Side-chain replacements in a nanobody modelled against a class III-fold aminotransferase

The target is a pyridoxal phosphate-dependent enzyme of the aminotransferase class III fold from Hyphomicrobiales, and the sequence used may represent one domain of it. The binder is a 114-residue nanobody.

Target sequence: MKSLEKLFSRRLLAIAQKHPSVQRVAGQGLHWTVELHGPDWRSWRADTTEDPIASRVATRALEAGAVIGTSGEQVSLFLAPPLVISDREADQLLDALDHGLDIADEEHR

Starting nanobody: QVQLVESGGGLVQAEGSLRLSCLVSGDISDDYSEGWYRQAPGKQREFVARIYNSGTIFYADSVRGRFTISKDNSKKTLYLQMGSLQPEDTAVYYCRLSERRIYWGQGTQVTVSS

The predicted pose of the binder on its target:
Amino acid sequence: MKSLEKLFSRRLLAIAQKHPSVQRVAGQGLHWTVELHGPDWRSWRADTTEDPIASRVATRALEAGAVIGTSGEQVSLFLAPPLVISDREADQLLDALDHGLDIADEEHR
Amino acid sequence: QVQLVESGGGLVQAEGSLRLSCLVSGDISDDYSEGWYRQAPGKQREFVARIYNSGTIFYADSVRGRFTISKDNSKKTLYLQMGSLQPEDTAVYYCRLSERRIYWGQGTQVTVSS
């Protein structure tokens, strides 16, 4: 548990530092929130032609086999992996998040 | 201090192949990814392929099945094997290393003639 928390906090701090679309990372243990910011992202409505930014990032991560949740306002990503996750599985989850954030970075202004 | 030097670009006929190399020098942490991006004239730089230290690999949809990214840690070299090349693959290809900071190479020109 302590080593996994250190792995997540270390990786998420680095992710927040290098992705301009990431406003804030918060959490502890294995429960983390990654908050995004960008133009009109909090104004998303279901009748738009494009899915909300958080959902699109989560979808890209899912293509790599990682399940990442989204918040109700659709600008935050939620990580809650099972307690039995291995270090390798945790790195793969975080790799998928890092890769998926490229979508948000490209649309961030 | 990290430096990236690309090589292997050139002129090739459509349906041809090229292998790009990127020599990585300097000290890096274990938490990094290496990748290839490309920029065609008048376009924004776009993602091509990425490999993580864990072995996780991603490709842009436009190159999946035709390009293969790999690395040789003993030689500190990242590769991009490009097959079934088309004129639209013409671009300057950049090596990128992402860890605490993002590092870019100078780029290598790939030109695919019809």
């Amino acid at each position: 548990m302590k080593s996994l928390e250190k792995l997540f906090s270390r990786r998420l701090l680095a992710i927040a530092q290098k992705h301009p679309s990431v406003q804030r990372v918060a959490g502890q243990g294995l429960h983390w929130t990654v908050e995004l910011h960008g133009p009109d992202w909090r104004s998303w409505r279901a009748d738009t032609t494009e899915d909300p930014i958080a959902s699109r990032v989560a979808t890209r991560a899912l293509e790599a086999g990682a399940v990442i949740g989204t918040s109700g306002e659709q600008v935050s990503l939620f990580l809650a992996p099972p307690l039995v996750i291995s270090d390798r599985e945790a790195d793969q989850l975080l790799d998928a998040l890092d890769h998926g954030l490229d979508i948000a970075d490209e649309e961030h202004r | 201090q990290v430096q990236l030097v690309e090589s292997g670009g050139g002129l090739v006929q459509a349906e041809g192949s090229l292998r790009l190399s990127c020599l990585v020098s300097g000290d890096i942490s274990d938490d990094y990814s290496e990748g290839w991006y490309r920029q065609a004239p008048g376009k924004q730089r776009e993602f091509v392929a990425r490999i993580y230290n864990s072995g996780t690999i991603f490709y842009a949809d436009s190159v999946r099945g035709r390009f293969t990214i790999s690395k040789d840690n003993s030689k500190k070299t990242l590769y991009l094997q490009m097959g079934s090349l088309q004129p639209e693959d013409t671009a300057v290809y950049y090596c990128r290393l992402s860890e605490r900071r993002i590092y870019w190479g100078q780029g290598t020109q790939v030109t695919v003639s019809s």

The target site is almost entirely helical. One stretch supplies Arg10, Arg11, Ala14 and Lys18, followed by His19 in a loop, and another supplies Glu63 and Ala64. A largely acidic stretch contributes Arg88, Asp91, Gln92, Asp95, Asp98, His99 and Asp102. Numbering is sequential along each chain, not by an antibody convention.

Every structure and effect described here comes from comparing computed complexes, not from measurement. Each round makes one or two replacements in the incumbent, the best nanobody so far.

Round 1 combines Asp31Leu in CDR1 with Thr56Asp in CDR2. Asp31 forms a salt bridge with target Arg10 and rests against Arg11, while Thr56 hydrogen-bonds to target Asp95. The binder bearing both is predicted to fall far short of the incumbent. No reliable binding orientation emerges. Leucine cannot keep the salt bridge and the new aspartate would face another carboxylate, so either could be responsible.

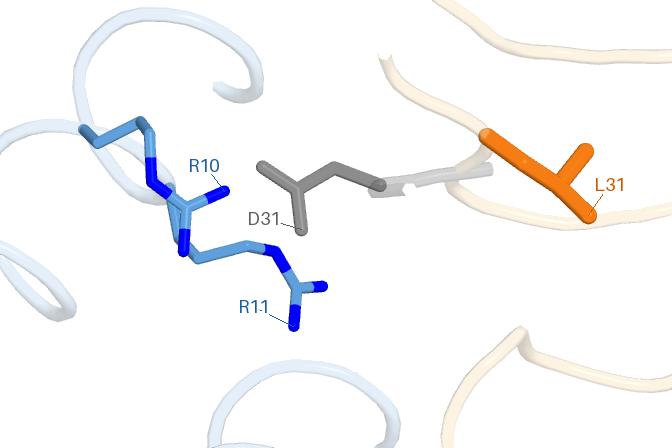
Asp31Leu overlaid on the earlier pose near target Arg10 and Arg11, with the old side chain gray, the new one orange and target residues blue. These views use one predicted model apiece and draw its polar contacts as dashes; the text counts only contacts that most of the models share.

Round 2 makes Tyr52Lys in CDR2. The tyrosine lies against target Asp95, Asp98 and His99, hydrogen-bonding to Asp98 and to the backbone of the other two. With lysine here, the complex is expected to form much less readily. The nanobody has no dependable placement, which suggests that a complementary charge cannot substitute for a broad ring lying on this helix.

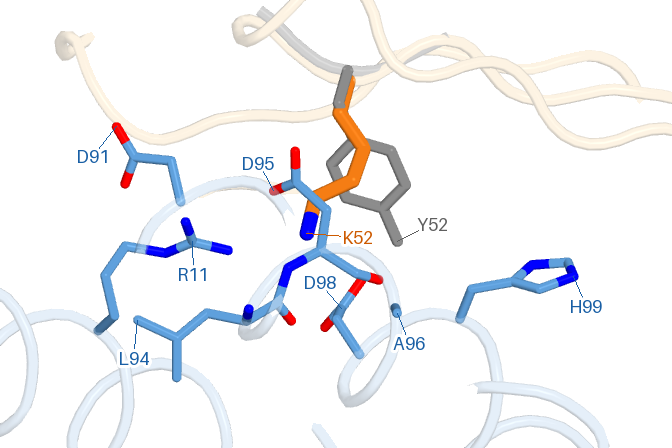
Tyr52Lys overlaid on the earlier pose, with target residues including Asp95, Asp98 and His99.

Round 3 tries Tyr52Asn, exchanging the same ring and its hydrogen bonds for a short amide. The model estimates that this greatly diminishes binding. The pose is again uncertain. Asparagine can form hydrogen bonds but probably covers too little of the helix.

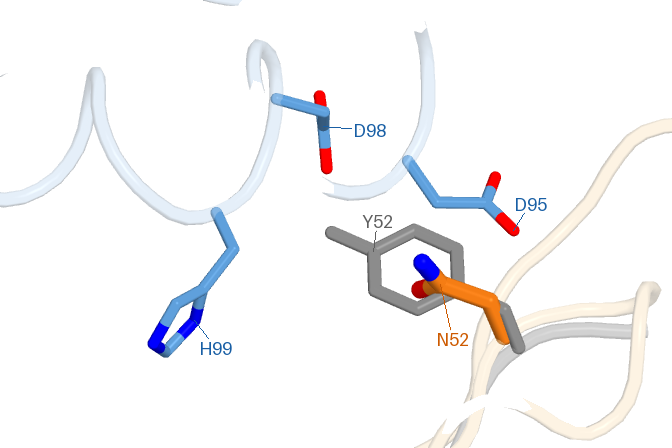
Tyr52Asn overlaid on the earlier pose beside target Asp95, Asp98 and His99.

Round 4 pairs Arg50His with Phe58His, both in CDR2. Arg50 hydrogen-bonds to target His99 and forms a salt bridge with Asp102, and Phe58 sits against target Ala64 and His99. The pair renders the binder far less potent in the prediction. No trustworthy complex results. Shorter reach at 50 and greater polarity at 58 are both plausible causes.

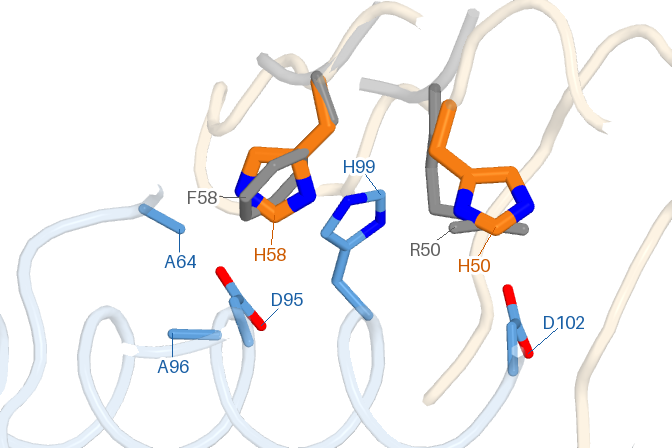
Arg50His and Phe58His with target Ala64, Asp95, Ala96, His99 and Asp102.

Round 5 makes Arg50Asn alone, replacing the partner of target His99 and Asp102. Against the incumbent, the computed outcome is essentially flat, and the starting design is retained. Asn50 only grazes His99, while the binder's Phe58 gains contact with target Asp95. The salt bridge thus seems dispensable in this background, perhaps because the added packing compensates.

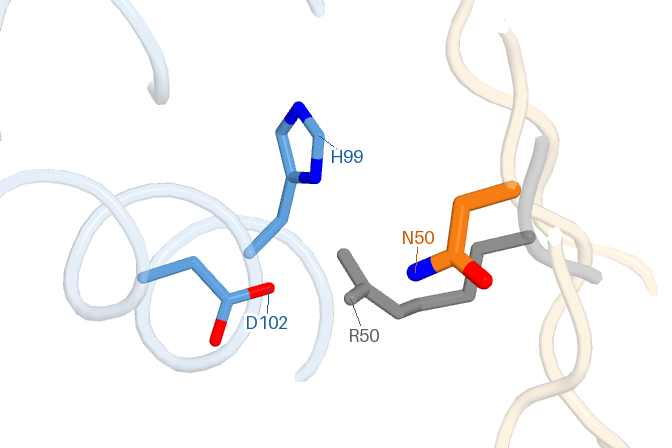
Arg50Asn beside target His99 and Asp102.

Round 6 makes Ser98Ala in CDR3, where the serine hydrogen-bonds to target Lys18. The variant is predicted to be a roughly equivalent binder and is not adopted. Alanine hardly reaches Lys18, and the binder's Arg100 now meets target Ala14. The hydrogen bond may be worth little, as is common where water competes for a flexible lysine.

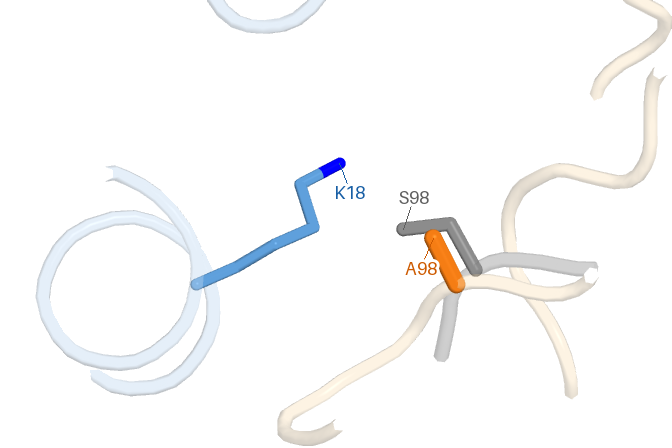
Ser98Ala beside target Lys18.

Round 7 combines Tyr52Phe with Phe58Ile. Tyr52 provides packing and hydrogen bonds along target Asp95, Asp98 and His99, and Phe58 covers target Ala64 and His99. The binder bearing this pair is predicted to outperform the incumbent, and succeeds it. Phe52 rests on Asp95 and Asp98 without hydrogen bonds, and Ile58 keeps both of its predecessor's partners. The binder's Arg50 adds a salt bridge to target Asp98, although it also nears the like-charged Lys18. Thr56 gains a hydrogen bond to target Arg88, while Asp31 leaves Arg11. The smaller side chains may let CDR2 seat differently, but neither can be credited alone. Taken with rounds 2 and 3, this suggests that position 52 depends on the ring more than the hydroxyl.

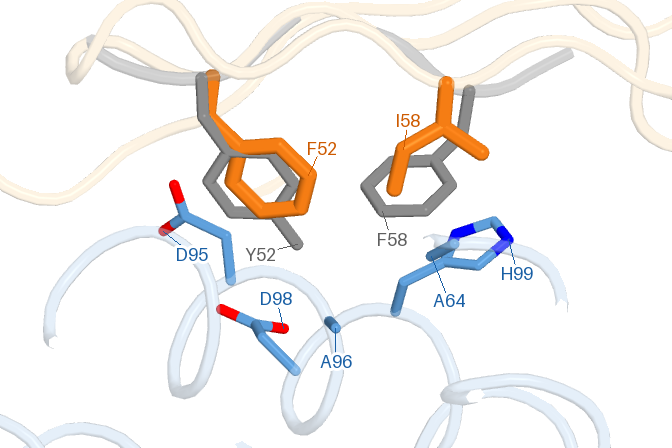
Tyr52Phe and Phe58Ile with target Ala64, Asp95, Ala96, Asp98 and His99.

Round 8 adds Asp31Ser and Ile58Leu to that design. Asp31 pairs with target Arg10, and Ile58 touches target Ala64 and His99. If the binder undergoes both replacements, its complex is expected to form far less readily. The model finds no convincing arrangement. Leucine preserves hydrophobicity, making the lost charge at 31 a natural suspect, but the altered branching at 58 could also matter.

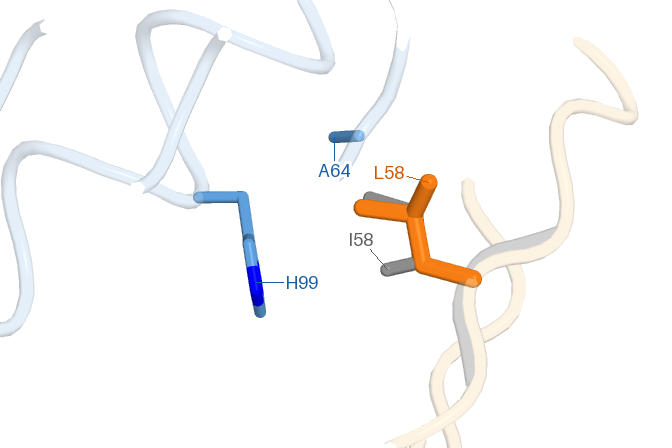
Ile58Leu overlaid on the earlier pose near target Ala64 and His99.

Round 9 couples Asp31Leu with Gly55Asp in CDR2. Asp31 holds the bridge to target Arg10, whereas Gly55 only brushes target Arg88. The model estimates a severe loss of binding. The nanobody's position is unresolved. Besides the missing bridge, aspartate may strain a turn suited to glycine or bring unwelcome charge toward the acidic helix.

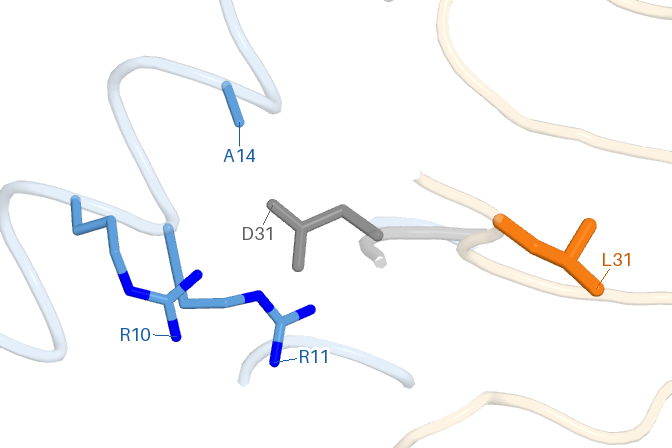
Asp31Leu overlaid on the earlier pose near target Arg10, Arg11 and Ala14.

Round 10 makes Ser98His at a serine that now scarcely contacts target Lys18. The replacement renders the binder more potent in the prediction and is carried forward. His98 lies against Lys18. Its larger ring plausibly supplies contact that serine and alanine are too small to provide.

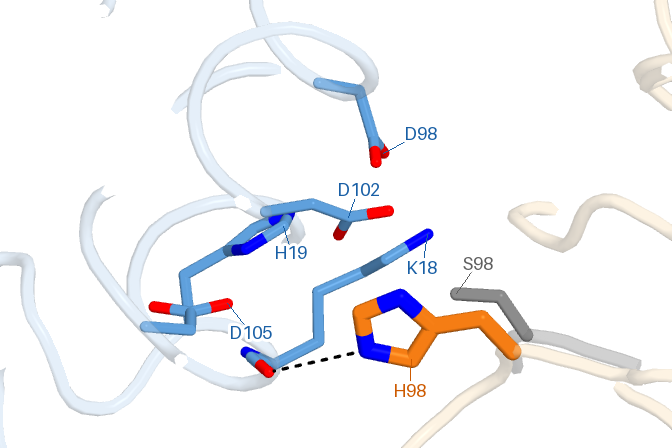
Ser98His with target Lys18, His19, Asp98, Asp102 and Asp105.

Round 11 joins Arg50Tyr to Ile58Asn. Arg50 bridges target Asp98 and Asp102, hydrogen-bonds to His99 and lies near Lys18, while Ile58 contacts target Ala64 and His99. The computed outcome is strongly negative for binding relative to the incumbent. No well-defined pose remains. The pair removes both a charged network and a nonpolar contact, and, as in round 4, the two effects cannot be separated.

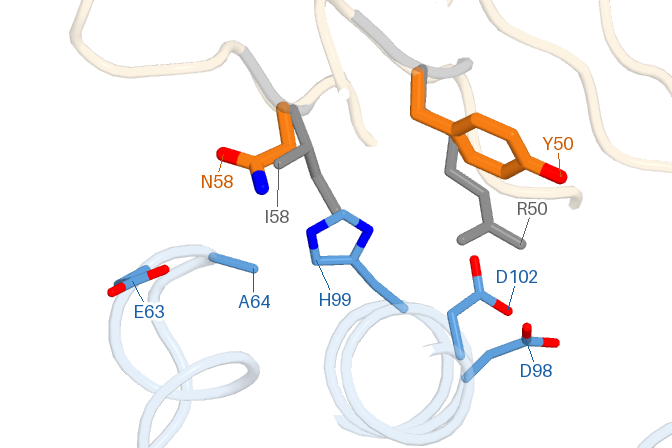
Arg50Tyr and Ile58Asn overlaid on the earlier pose, with target Glu63, Ala64, Asp98, His99 and Asp102.

Round 12 makes Arg96Glu in CDR3, where the arginine forms a salt bridge with target Asp102 in the incumbent. The variant is predicted to be a much weaker binder. It cannot be placed with confidence, consistent with an attraction to Asp102 turning into a repulsion.

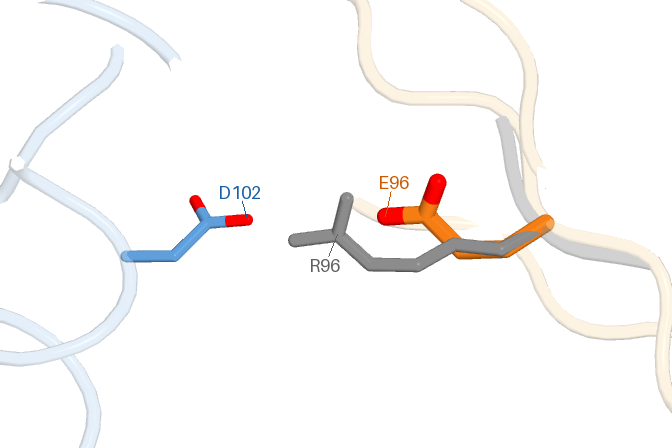
Arg96Glu overlaid on the earlier pose beside target Asp102.

Round 13 combines Arg50Lys with Arg96Val. Both arginines pair with target Asp102, and Arg50 also engages Asp98 and His99. The binder bearing these replacements is predicted to underperform the incumbent. Lys50 retains the bonds to His99 and Asp102 but not to Asp98, and Val96 has no persistent partner. Weaker pairing with the acidic helix is the likely cost, though its division between the two positions is unknown.

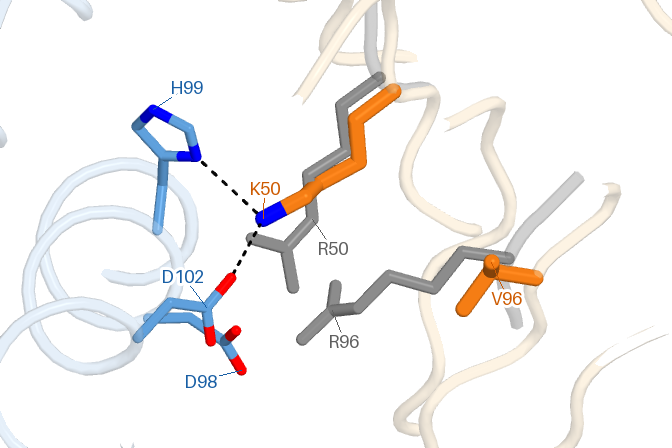
Arg50Lys and Arg96Val with target Asp98, His99 and Asp102.

Round 14 makes Arg96Leu alone, placing a neutral side chain at the bridge to target Asp102. The complex is then expected to form much less readily. Its geometry becomes unreliable. Since leucine introduces no charge repulsion, the arginine itself appears valuable. The contacts do not explain why the valine-containing pair of round 13 suffers less.

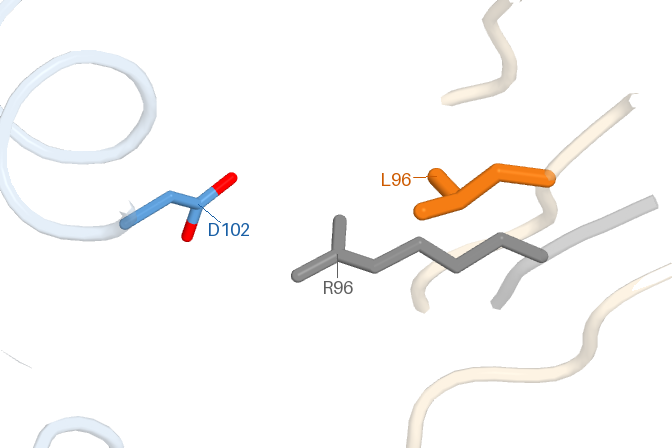
Arg96Leu beside target Asp102.

Round 15 pairs Phe52Arg with Thr56Lys. Phe52 covers target Asp95 and Asp98, and Thr56 both touches and hydrogen-bonds to Asp95. The model estimates that the pair sharply diminishes binding. No credible docking is obtained despite the added positive charge facing aspartates. Loss of the ring would fit the earlier results at 52, although the long lysine at 56 may also interfere.

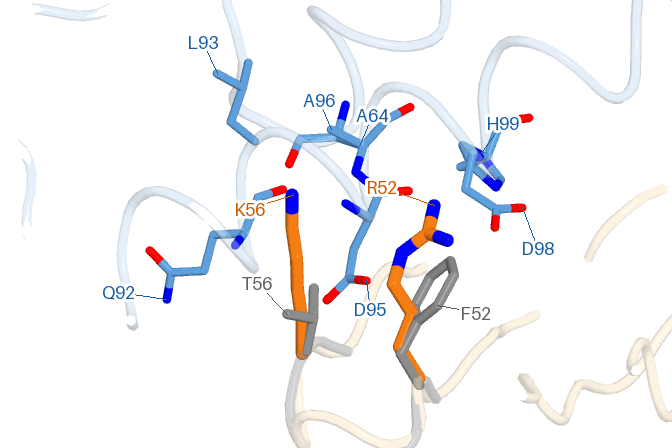
Phe52Arg and Thr56Lys overlaid on the earlier pose, with target residues including Asp95, Asp98 and His99.

Round 16 combines Asp31Thr with Arg100Trp in CDR3. Asp31 bridges to target Arg10, and Arg100 makes only marginal contact with target Lys18. Together the replacements render the binder far less potent in the prediction. Thr31 finds no lasting contact. Trp100 lies against target Gln17, the binder's Tyr32 meets target Lys18, and Arg50 is no longer close to that lysine. The new packing seemingly cannot offset the lost bridge, though tryptophan may carry its own penalty.

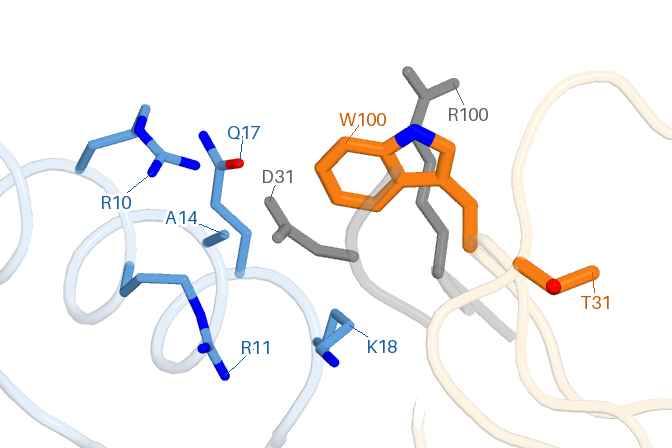
Asp31Thr and Arg100Trp with target Arg10, Arg11, Ala14, Gln17 and Lys18.

Round 17 makes Ile58Phe together with Arg96Leu. Ile58 sits on target Ala64 and His99, and Arg96 pairs with target Asp102. Against the incumbent, the computed outcome is heavily negative. Phe58 spreads across target Ala64, Asp95, Ala96 and His99, and the binder's Phe52 also reaches His99. Leu96, however, has no stable partner, and Arg50 draws away from target Lys18 and loses its bridge to Asp98. Arg96Leu is already costly alone, and wider aromatic packing does not appear to make up for it.

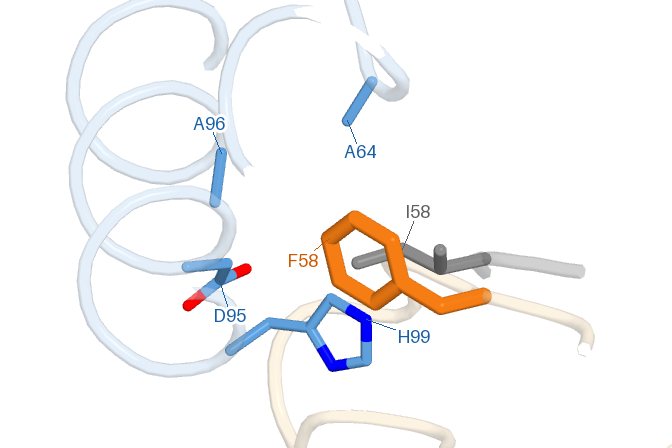
Ile58Phe with target Ala64, Asp95, Ala96 and His99.

Round 18 makes Ser54Thr in CDR2, where serine touches target Asp91 and hydrogen-bonds to Asp95. Set against the incumbent, the variant is predicted to be a stronger binder, and it takes over. Thr54 keeps both interactions, adds packing against Asp95 and forms a backbone hydrogen bond with target Arg88. The extra methyl group probably tightens the fit while preserving the useful hydroxyl.

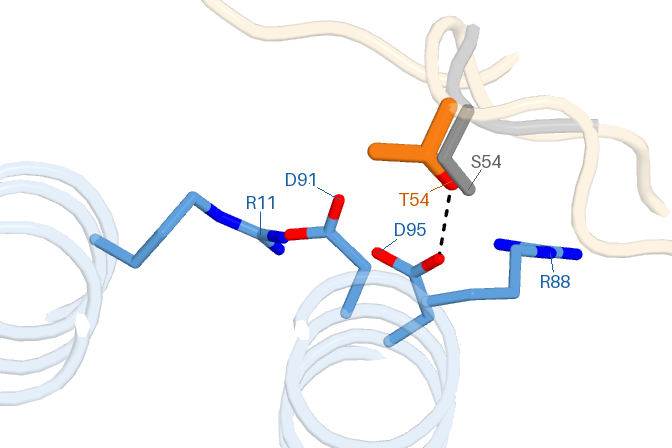
Ser54Thr with target Arg11, Arg88, Asp91 and Asp95.

Round 19 makes Arg100Leu, replacing a side chain that only skims target Lys18. The binder bearing it is predicted to perform much like the incumbent, which is kept. Leu100 contacts target Gln17, and the binder's Arg50 is no longer near Lys18, without evident benefit. Position 100 appears peripheral, which indirectly points toward Asp31Thr in round 16.

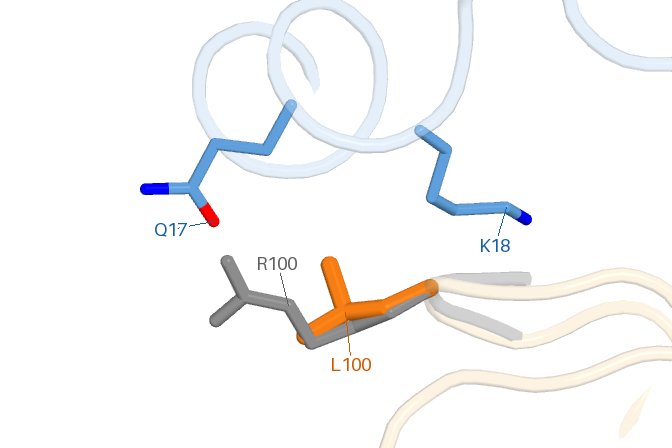
Arg100Leu beside target Gln17 and Lys18.

The best design overall is that of round 18, carrying Tyr52Phe, Ser54Thr, Phe58Ile and Ser98His. It is predicted to bind far better than the starting nanobody, with a confidently modelled interface.

Final nanobody: QVQLVESGGGLVQAEGSLRLSCLVSGDISDDYSEGWYRQAPGKQREFVARIFNTGTIIYADSVRGRFTISKDNSKKTLYLQMGSLQPEDTAVYYCRLHERRIYWGQGTQVTVSS

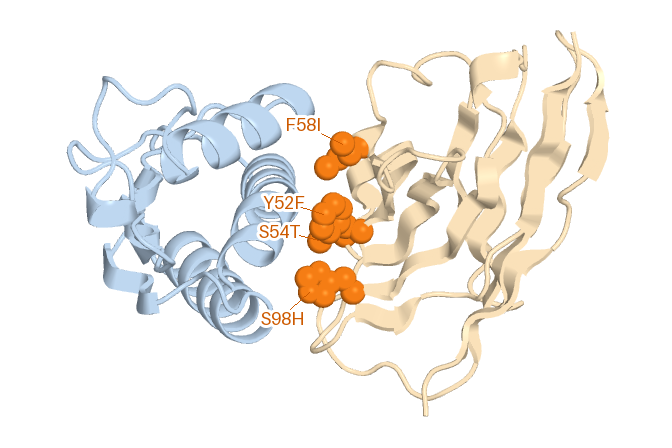
The final complex, with the target pale blue, the binder pale orange and side chains that differ from the start shown as orange spheres.

For this target, the predictions favor close packing along the acidic helix, supported by specifically placed charges. The binder's CDR2 carries most of the interface. It does best with an aromatic ring at 52 over target Asp95 and Asp98, and with threonines at 54 and 56 bonding to target Asp95 and Arg88. A nonpolar residue at 58 covers target Ala64 and His99, with framework Phe47 also against His99. Isoleucine at 58 is supported as a partner of Phe52 rather than in isolation.

Among the binder's other positions, the predictions favor Arg96 opposite target Asp102, His98 against target Lys18 and Asp31 opposite target Arg10. Every variant lacking Asp31 fares far worse, although each also carries a second replacement. Arg50 engages target Asp98, His99 and Asp102, yet asparagine is tolerated there in the starting design, and position 100 accepts leucine as well as arginine.

The changes to avoid, on these predictions, are loss of the ring at 52, even for a positive side chain, and an acidic or aliphatic residue at 96. Removing the carboxylate at 31, making 58 polar and putting charge at 55 or 56 are also suspect, on the weaker evidence of paired replacements.